# Mutating a nanobody against a bacterial DUF3791 protein

The nanobody covered a mostly helical surface of a bacterial DUF3791 domain-containing protein, where hydrophobic side chains lay beside a cluster of acidic ones. All structures and binding effects described here were computed, not measured.

Target: MLTKQRRNIINFMVACINEFSSKFGLSTTEAFDYLHKYNGIAFIKDHYEVEHCLGLEDTIEDLVVVCKNNGGLLT

Starting nanobody: QVQLQESGGGLVQAGGSLRLSCAASGNTSGIRVMGWYRQAPGKEREFVAAITIRGNTAYADSVKGRFTISRDNAKNTVYLQMNSLKPEDTAVYYCASPAYGYWGQGTQVTVSS

Co-folded model of the target and the binder:
Amino acid sequence: MLTKQRRNIINFMVACINEFSSKFGLSTTEAFDYLHKYNGIAFIKDHYEVEHCLGLEDTIEDLVVVCKNNGGLLT
Amino acid sequence: QVQLQESGGGLVQAGGSLRLSCAASGNTSGIRVMGWYRQAPGKEREFVAAITIRGNTAYADSVKGRFTISRDNAKNTVYLQMNSLKPEDTAVYYCASPAYGYWGQGTQVTVSS
């Protein structure tokens, strides 16, 4: 019975990846690889309840911070 | 480093009210979101409410209409006004800034029937 919630999380994750891609001029694949490597994908999944209720720009700023704290260089 | 300090918890009768406070200290520049989570005995921690630096708010369905989150930027403090409290609201309430992994130590709220 979690199929709808899993779809919502996946859809939100895709939106974050696309917006991150646009912000940094990356391909979607490059954005996903960066976010995955620096714990951004895990952050989206683990904090979905808060982050999906915020403006997408706020979530992207959170992702920048999370990734930086895990070794990422994009600011 | 950021420290989060909760206060305002306690024992209250069902239908009553409490106001929790979360004071942030340290290098708080760049914190964009502050929120409240709670954990009841034997249950997983759950989201309660969050507020952004722009004032946008989010609430868990179970508290909408009863709880109000607000902030005082001058004091680096976030408040949770909890009205119409129910025994189901009994939990340890944690203040958090999720993007940075900062969590307070928690404050106990107990709602008696």
């Amino acid at each position: 019975m979690l199929t709808k919630q899993r779809r919502n999380i996946i859809n939100f994750m895709v939106a974050c990846i696309n917006e991150f891609s646009s912000k940094f001029g990356l391909s979607t694949t490059e954005a996903f690889d960066y976010l995955h490597k620096y714990n951004g994908i895990a952050f989206i999944k683990d904090h979905y309840e808060v982050e999906h209720c915020l403006g997408l720009e706020d979530t992207i700023e959170d992702l920048v911070v999370v990734c930086k704290n895990n070794g990422g260089l994009l600011t | 480093q950021v420290q989060l300090q909760e206060s305002g918890g306690g024992l209250v009768q069902a239908g009553g009210s409490l106001r929790l406070s979360c004071a942030a200290s340290g290098n708080t520049s760049g914190i964009r979101v502050m929120g409240w989570y709670r954990q009841a005995p034997g249950k997983e921690r759950e989201f309660v409410a969050a507020i952004t630096i722009r004032g946008n708010t989010a609430y868990a369905d179970s508290v909408k209409g009863r709880f109000t989150i607000s902030r005082d930027n001058a004091k680096n403090t976030v408040y949770l006004q909890m009205n119409s409290l129910k025994p189901e609201d009994t939990a340890v309430y944690y203040c958090a800034s999720p993007a940075y992994g900062y969590w307070g130590q928690g404050t106990q709220v107990t709602v008696s029937s």

Numbering runs sequentially along each chain, without an antibody scheme, and every mutation is in the nanobody. Initially, CDR1 residues R32 and V33 met target E61 and L54, and framework F47 met target E49 and V50. CDR2 lay against target C53 and L54, while CDR3 covered target F43, H47, D62 and V65.

## Step 1: R32G+P98M

R32G+P98M left predicted affinity about the same. In CDR1, glycine gave up arginine's contact with target E61 and only grazed D62. In CDR3, methionine kept proline's contact with target H47 and reached V50, so a loss and a gain may have cancelled. The starting design was retained.

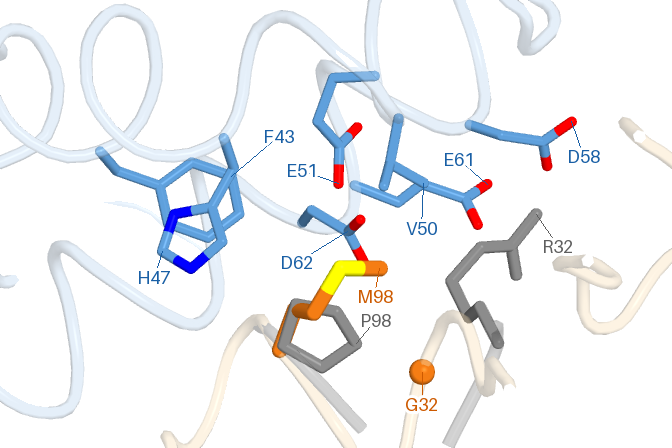
R32G+P98M near target H47, V50, E61 and D62, with old side chains gray, new ones orange and target residues blue. The close-ups each come from a single predicted structure, whose polar contacts are dashed; the text goes by what most predictions agree on, which may be fewer bonds.

## Step 2: R32I+P98Q

With R32I+P98Q, the modelled interaction got weaker. The original residues had touched target E61 and H47, but the variant could not be placed reliably, leaving the cause unresolved.

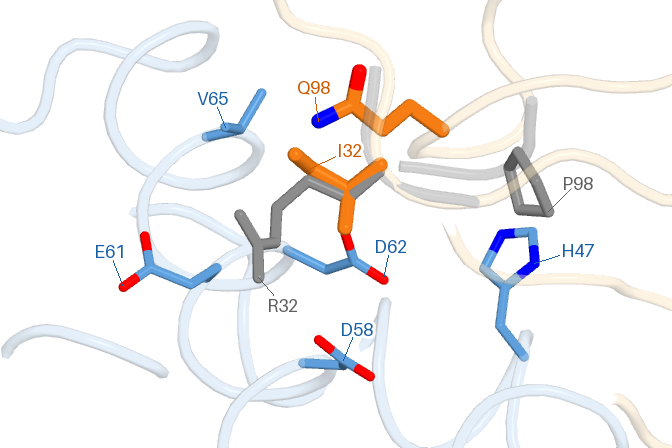
R32I+P98Q laid onto the earlier pose, near target H47 and E61.

## Step 3: T52N+I53T

T52N+I53T made little difference to predicted binding and was not kept. In CDR2, asparagine preserved threonine's contact with target L54 and added a hydrogen bond to D58, without evident benefit. Neither residue at position 53 touched the target consistently.

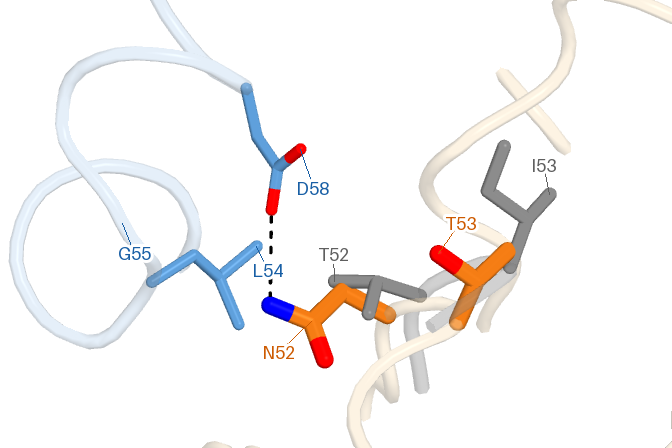
T52N+I53T beside target L54 and D58.

## Step 4: A99Y+Y100H

A99Y+Y100H was expected to reduce affinity. Alanine had sat against target F43 and D62, and tyrosine against V65. A ring at position 99 may have crowded that site, though no dependable pose emerged to confirm it.

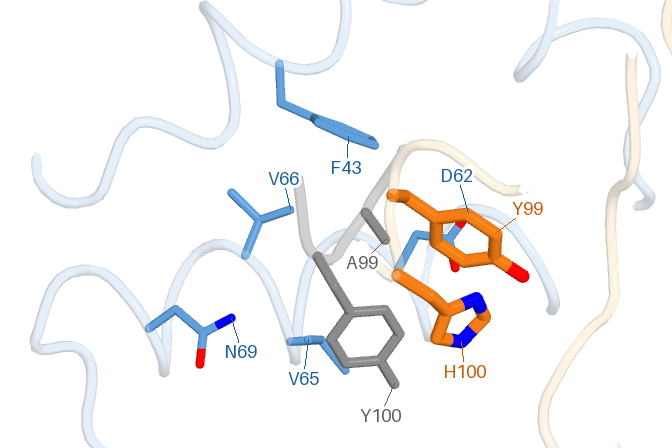
A99Y+Y100H near target F43, D62 and V65.

## Step 5: N56K+Y100F

Predicted affinity hardly moved with N56K+Y100F. Asparagine had only brushed target D58, whereas lysine lay against C53 and L54 and hydrogen-bonded to the C53 backbone. Phenylalanine met target V65 as tyrosine had, suggesting that the hydroxyl mattered little. The starting design stayed.

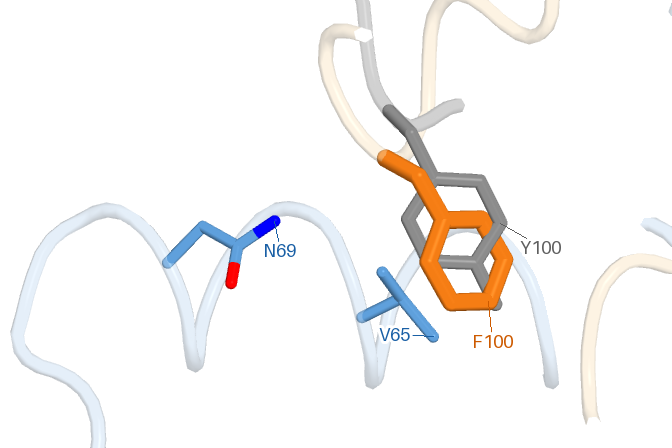
Y100F beside target V65 and N69.

## Step 6: N56I+P98I

N56I+P98I was predicted to boost binding and became the best design so far. I98 kept proline's contact with target H47 and added F43, a natural partner for a branched hydrocarbon. I56 made only glancing contacts with target C53, L54, G55 and D58. That pointed to position 98, although neither mutation was tested alone.

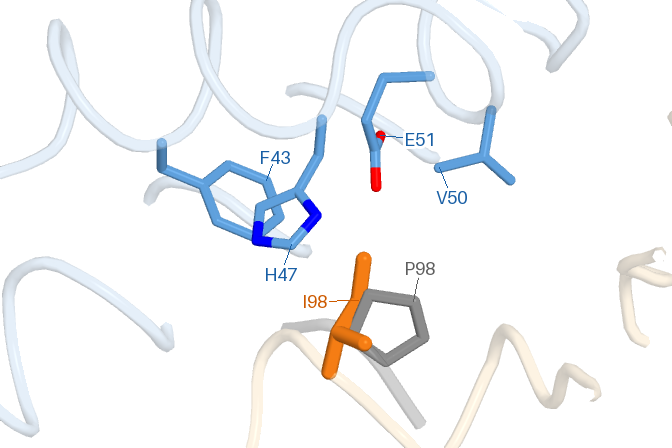
P98I among target F43, H47 and V50.

## Step 7: R54E+I98R

Predicted affinity fell sharply with R54E+I98R, and the pose became uncertain. Nanobody R54 had formed a salt bridge with target D58, which glutamate would be expected to repel. Arginine at 98 brought charge to where isoleucine had met target F43 and H47. Either could have been responsible.

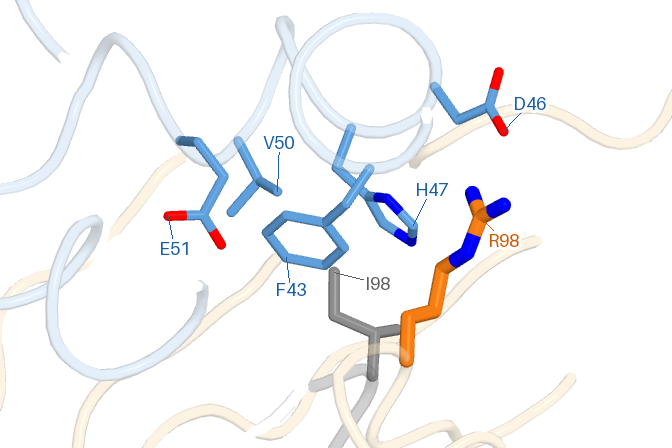
I98R near target F43, H47 and V50.

## Step 8: T52S+Y100L

T52S+Y100L made the modelled interaction much stronger, and the pair was carried forward. Serine kept threonine's contact with target L54 and hydrogen-bonded to D58, perhaps fitting more closely without the methyl group. Leucine only skimmed target V65 and N69, where tyrosine had rested on V65.

CDR1 also engaged further: R32 gained a salt bridge to target D62 and contact with V65, and V33 reached D62. The smaller side chains may have let the nanobody settle more snugly.

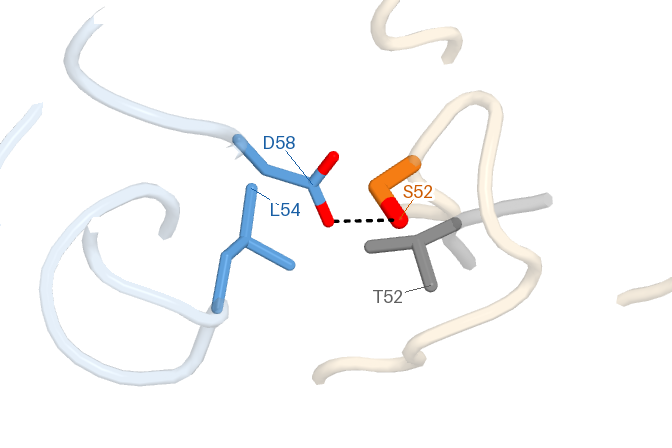
T52S beside target L54 and D58.

## Step 9: G30F+S52E

G30F+S52E was expected to hurt binding badly. Glutamate still touched target L54 but replaced serine's hydrogen bond to D58 with a nearby like charge, a plausible source of repulsion. In CDR1, glycine had grazed target V65, while phenylalanine found no stable partner. A new hydrogen bond from nanobody Y37 to target H47 did not compensate.

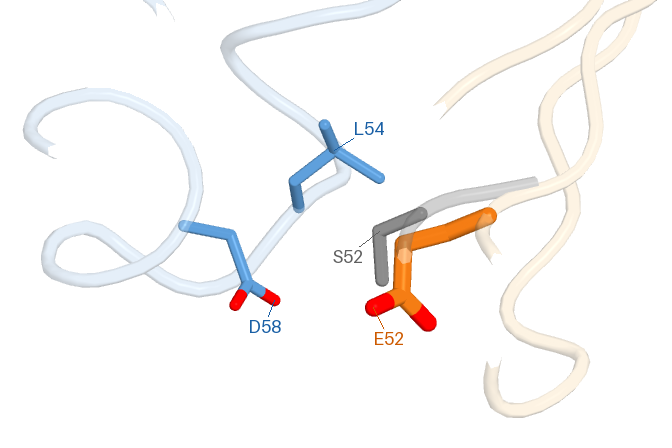
S52E beside target L54 and D58.

## Step 10: I53T+I56R

Predicted affinity rose with I53T+I56R, giving a new best design so far. Isoleucine at 56 had by now rested on target L54. Arginine kept that contact, reached G55 and formed salt bridges with E57 and D58, although nanobody R32 lost its bridge to target D62. Position 53 remained peripheral, with threonine just brushing target D58 and E61, so arginine's charge complementarity was the likelier contributor.

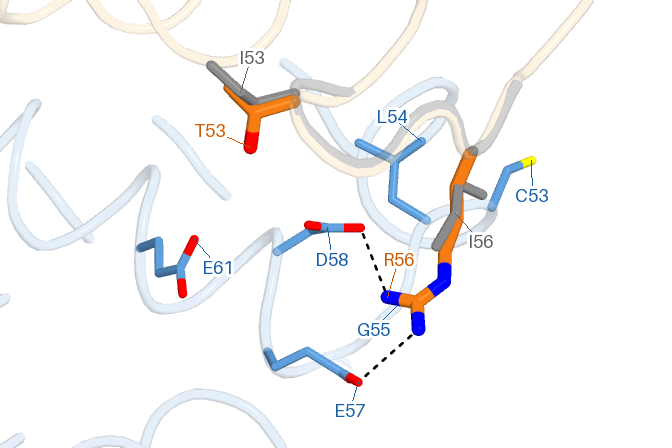
I53T+I56R near target L54, G55, E57, D58 and E61.

## Step 11: R54K+A99Q

R54K+A99Q was predicted to diminish binding greatly. Lysine preserved the salt bridges to target D58 and E61 but lost arginine's packing against E57 and D58. Glutamine extended alanine's contact with target D62 to F43 and V66, yet nanobody V33 and L100 lost their contacts with target D62 and V65. Extra bulk at 99 may have displaced them.

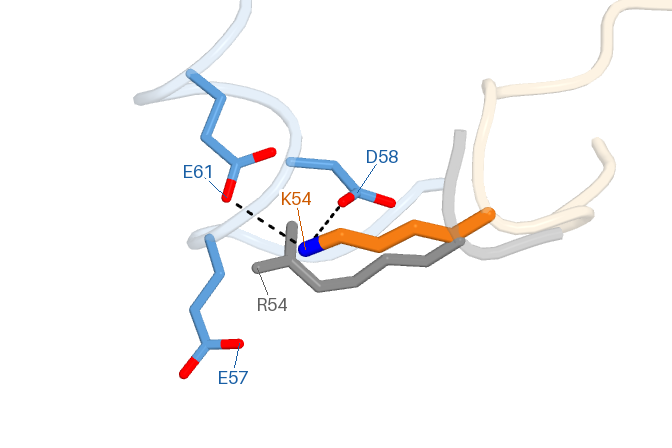
R54K facing target E57, D58 and E61.

## Step 12: R32M+L100F

The modelled interaction became far weaker with R32M+L100F. Methionine still lay against target E61 and V65 but could not reproduce arginine's salt bridge to E61. Phenylalanine kept leucine's contact with target V65 and added N69. Since the pair that removed R32 in step 1 had been tolerated, the lost charge might not have been the whole explanation.

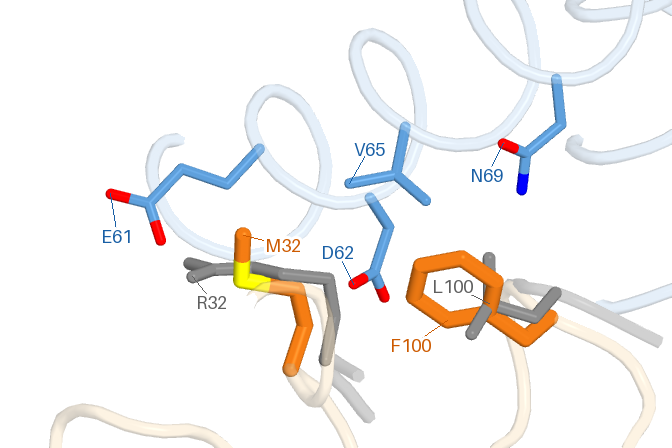
R32M+L100F near target E61, V65 and N69.

## Step 13: S52T+L100F

S52T+L100F brought a large fall in predicted affinity. Threonine touched target L54 and D58 but lacked serine's hydrogen bond, and phenylalanine again reached beyond V65 to N69. Nanobody R32 lost contact with target V65. This nearly reversed step 8, supporting the smaller pair without separating their contributions.

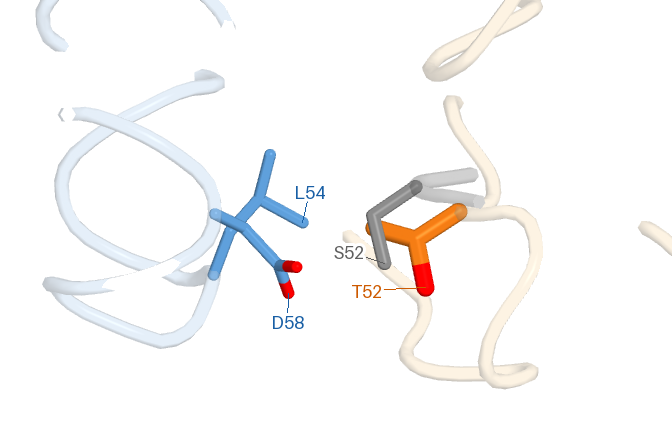
S52T beside target L54 and D58.

## Step 14: I98V+A99I

I98V+A99I was expected to reduce affinity substantially. The shorter valine held target F43 and H47 but lost V50, which I98 had by then reached. Isoleucine at 99 added target F43 and V66 to D62, while nanobody V33 and L100 lost the same contacts as in step 11, again suggesting crowding.

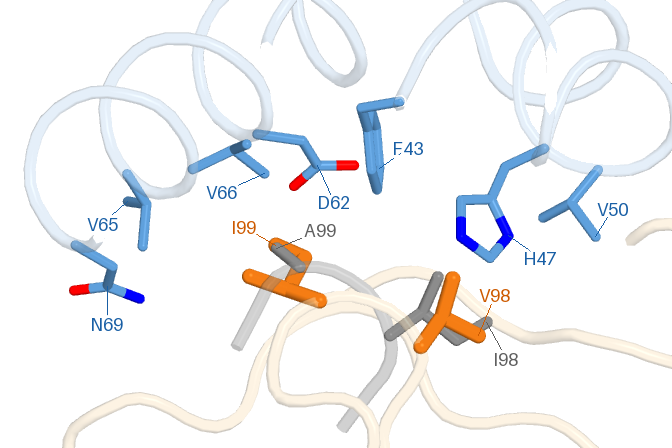
I98V+A99I near target F43, H47, V50, D62 and V66.

## Step 15: R54F+R56Q

With R54F+R56Q, predicted affinity fell. Phenylalanine still covered target E57 and D58, and glutamine still touched L54, but neither could form the arginines' salt bridges to the acidic cluster, which probably explained the decline.

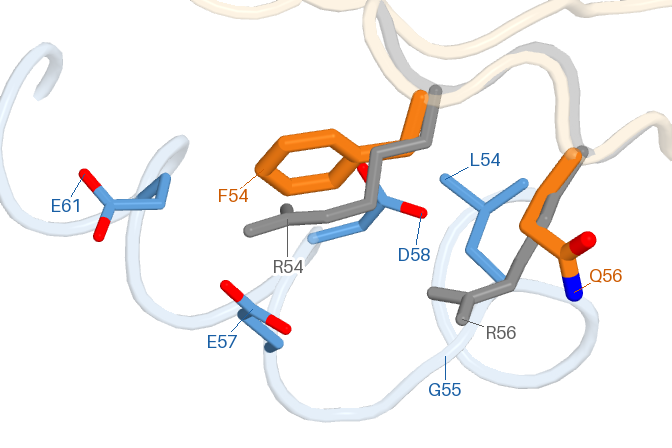
R54F+R56Q near target L54, E57, D58 and E61.

## Step 16: S52N+I98P

S52N+I98P weakened the modelled interaction severely. Asparagine kept a hydrogen bond to target D58 and added one to the L54 backbone, but lost serine's packing there. Proline scarcely reached target H47, abandoning isoleucine's contacts with F43 and V50. Hydrogen bonding at 52 was evidently not enough.

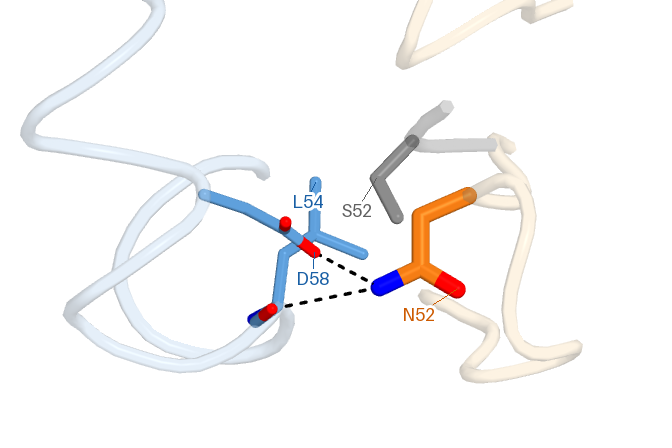
S52N beside target L54 and D58.

## Step 17: R56K+L100S

R56K+L100S was expected to hurt binding. Lysine retained contact with target L54 but, despite its charge, lost arginine's salt bridges to E57 and D58. Serine only grazed target V65 and N69, perhaps being too small and polar to replace leucine against V65.

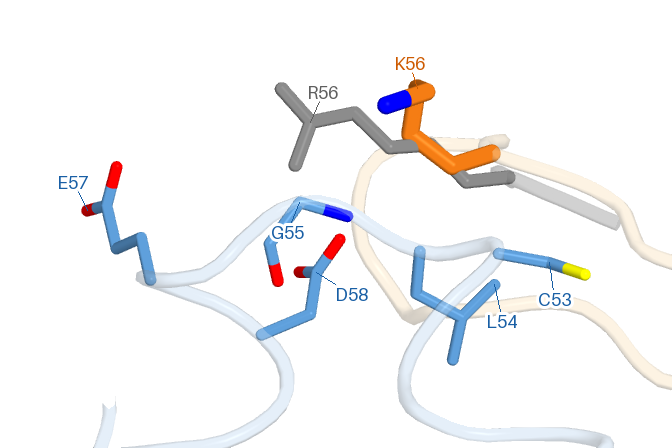
R56K near target L54, E57 and D58.

## The resulting design

The best design overall came from step 10 and carried T52S+I53T+N56R+P98I+Y100L relative to the start. Its predicted binding was much stronger, and its interface was modelled with confidence.

Final nanobody: QVQLQESGGGLVQAGGSLRLSCAASGNTSGIRVMGWYRQAPGKEREFVAAISTRGRTAYADSVKGRFTISRDNAKNTVYLQMNSLKPEDTAVYYCASIALGYWGQGTQVTVSS

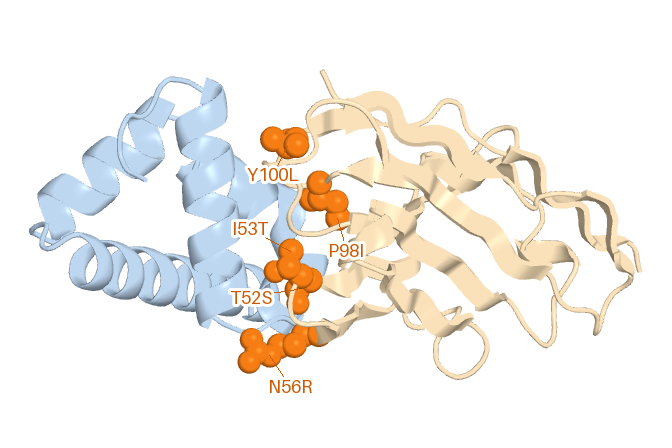
The whole final complex, with the target pale blue, the nanobody pale orange and side chains differing from the start as orange spheres.

## What this target wants

The predictions favored arginines at nanobody positions 32, 54 and 56, facing target E57, D58 and E61, and a small serine at 52 hydrogen-bonding to D58. In CDR3, they favored isoleucine at 98 against target F43, H47 and V50, alanine at 99 beside D62, and leucine at 100 against V65. Nanobody V33, F47, A50 and A58 supplied further packing but were never varied.

The predictions argued against acidic residues near target D58, lysine in place of the CDR2 arginines, shorter or polar side chains at 98, bulk at 99, and a ring or serine in place of L100. Because mutations came in pairs, each of these preferences remains an inference.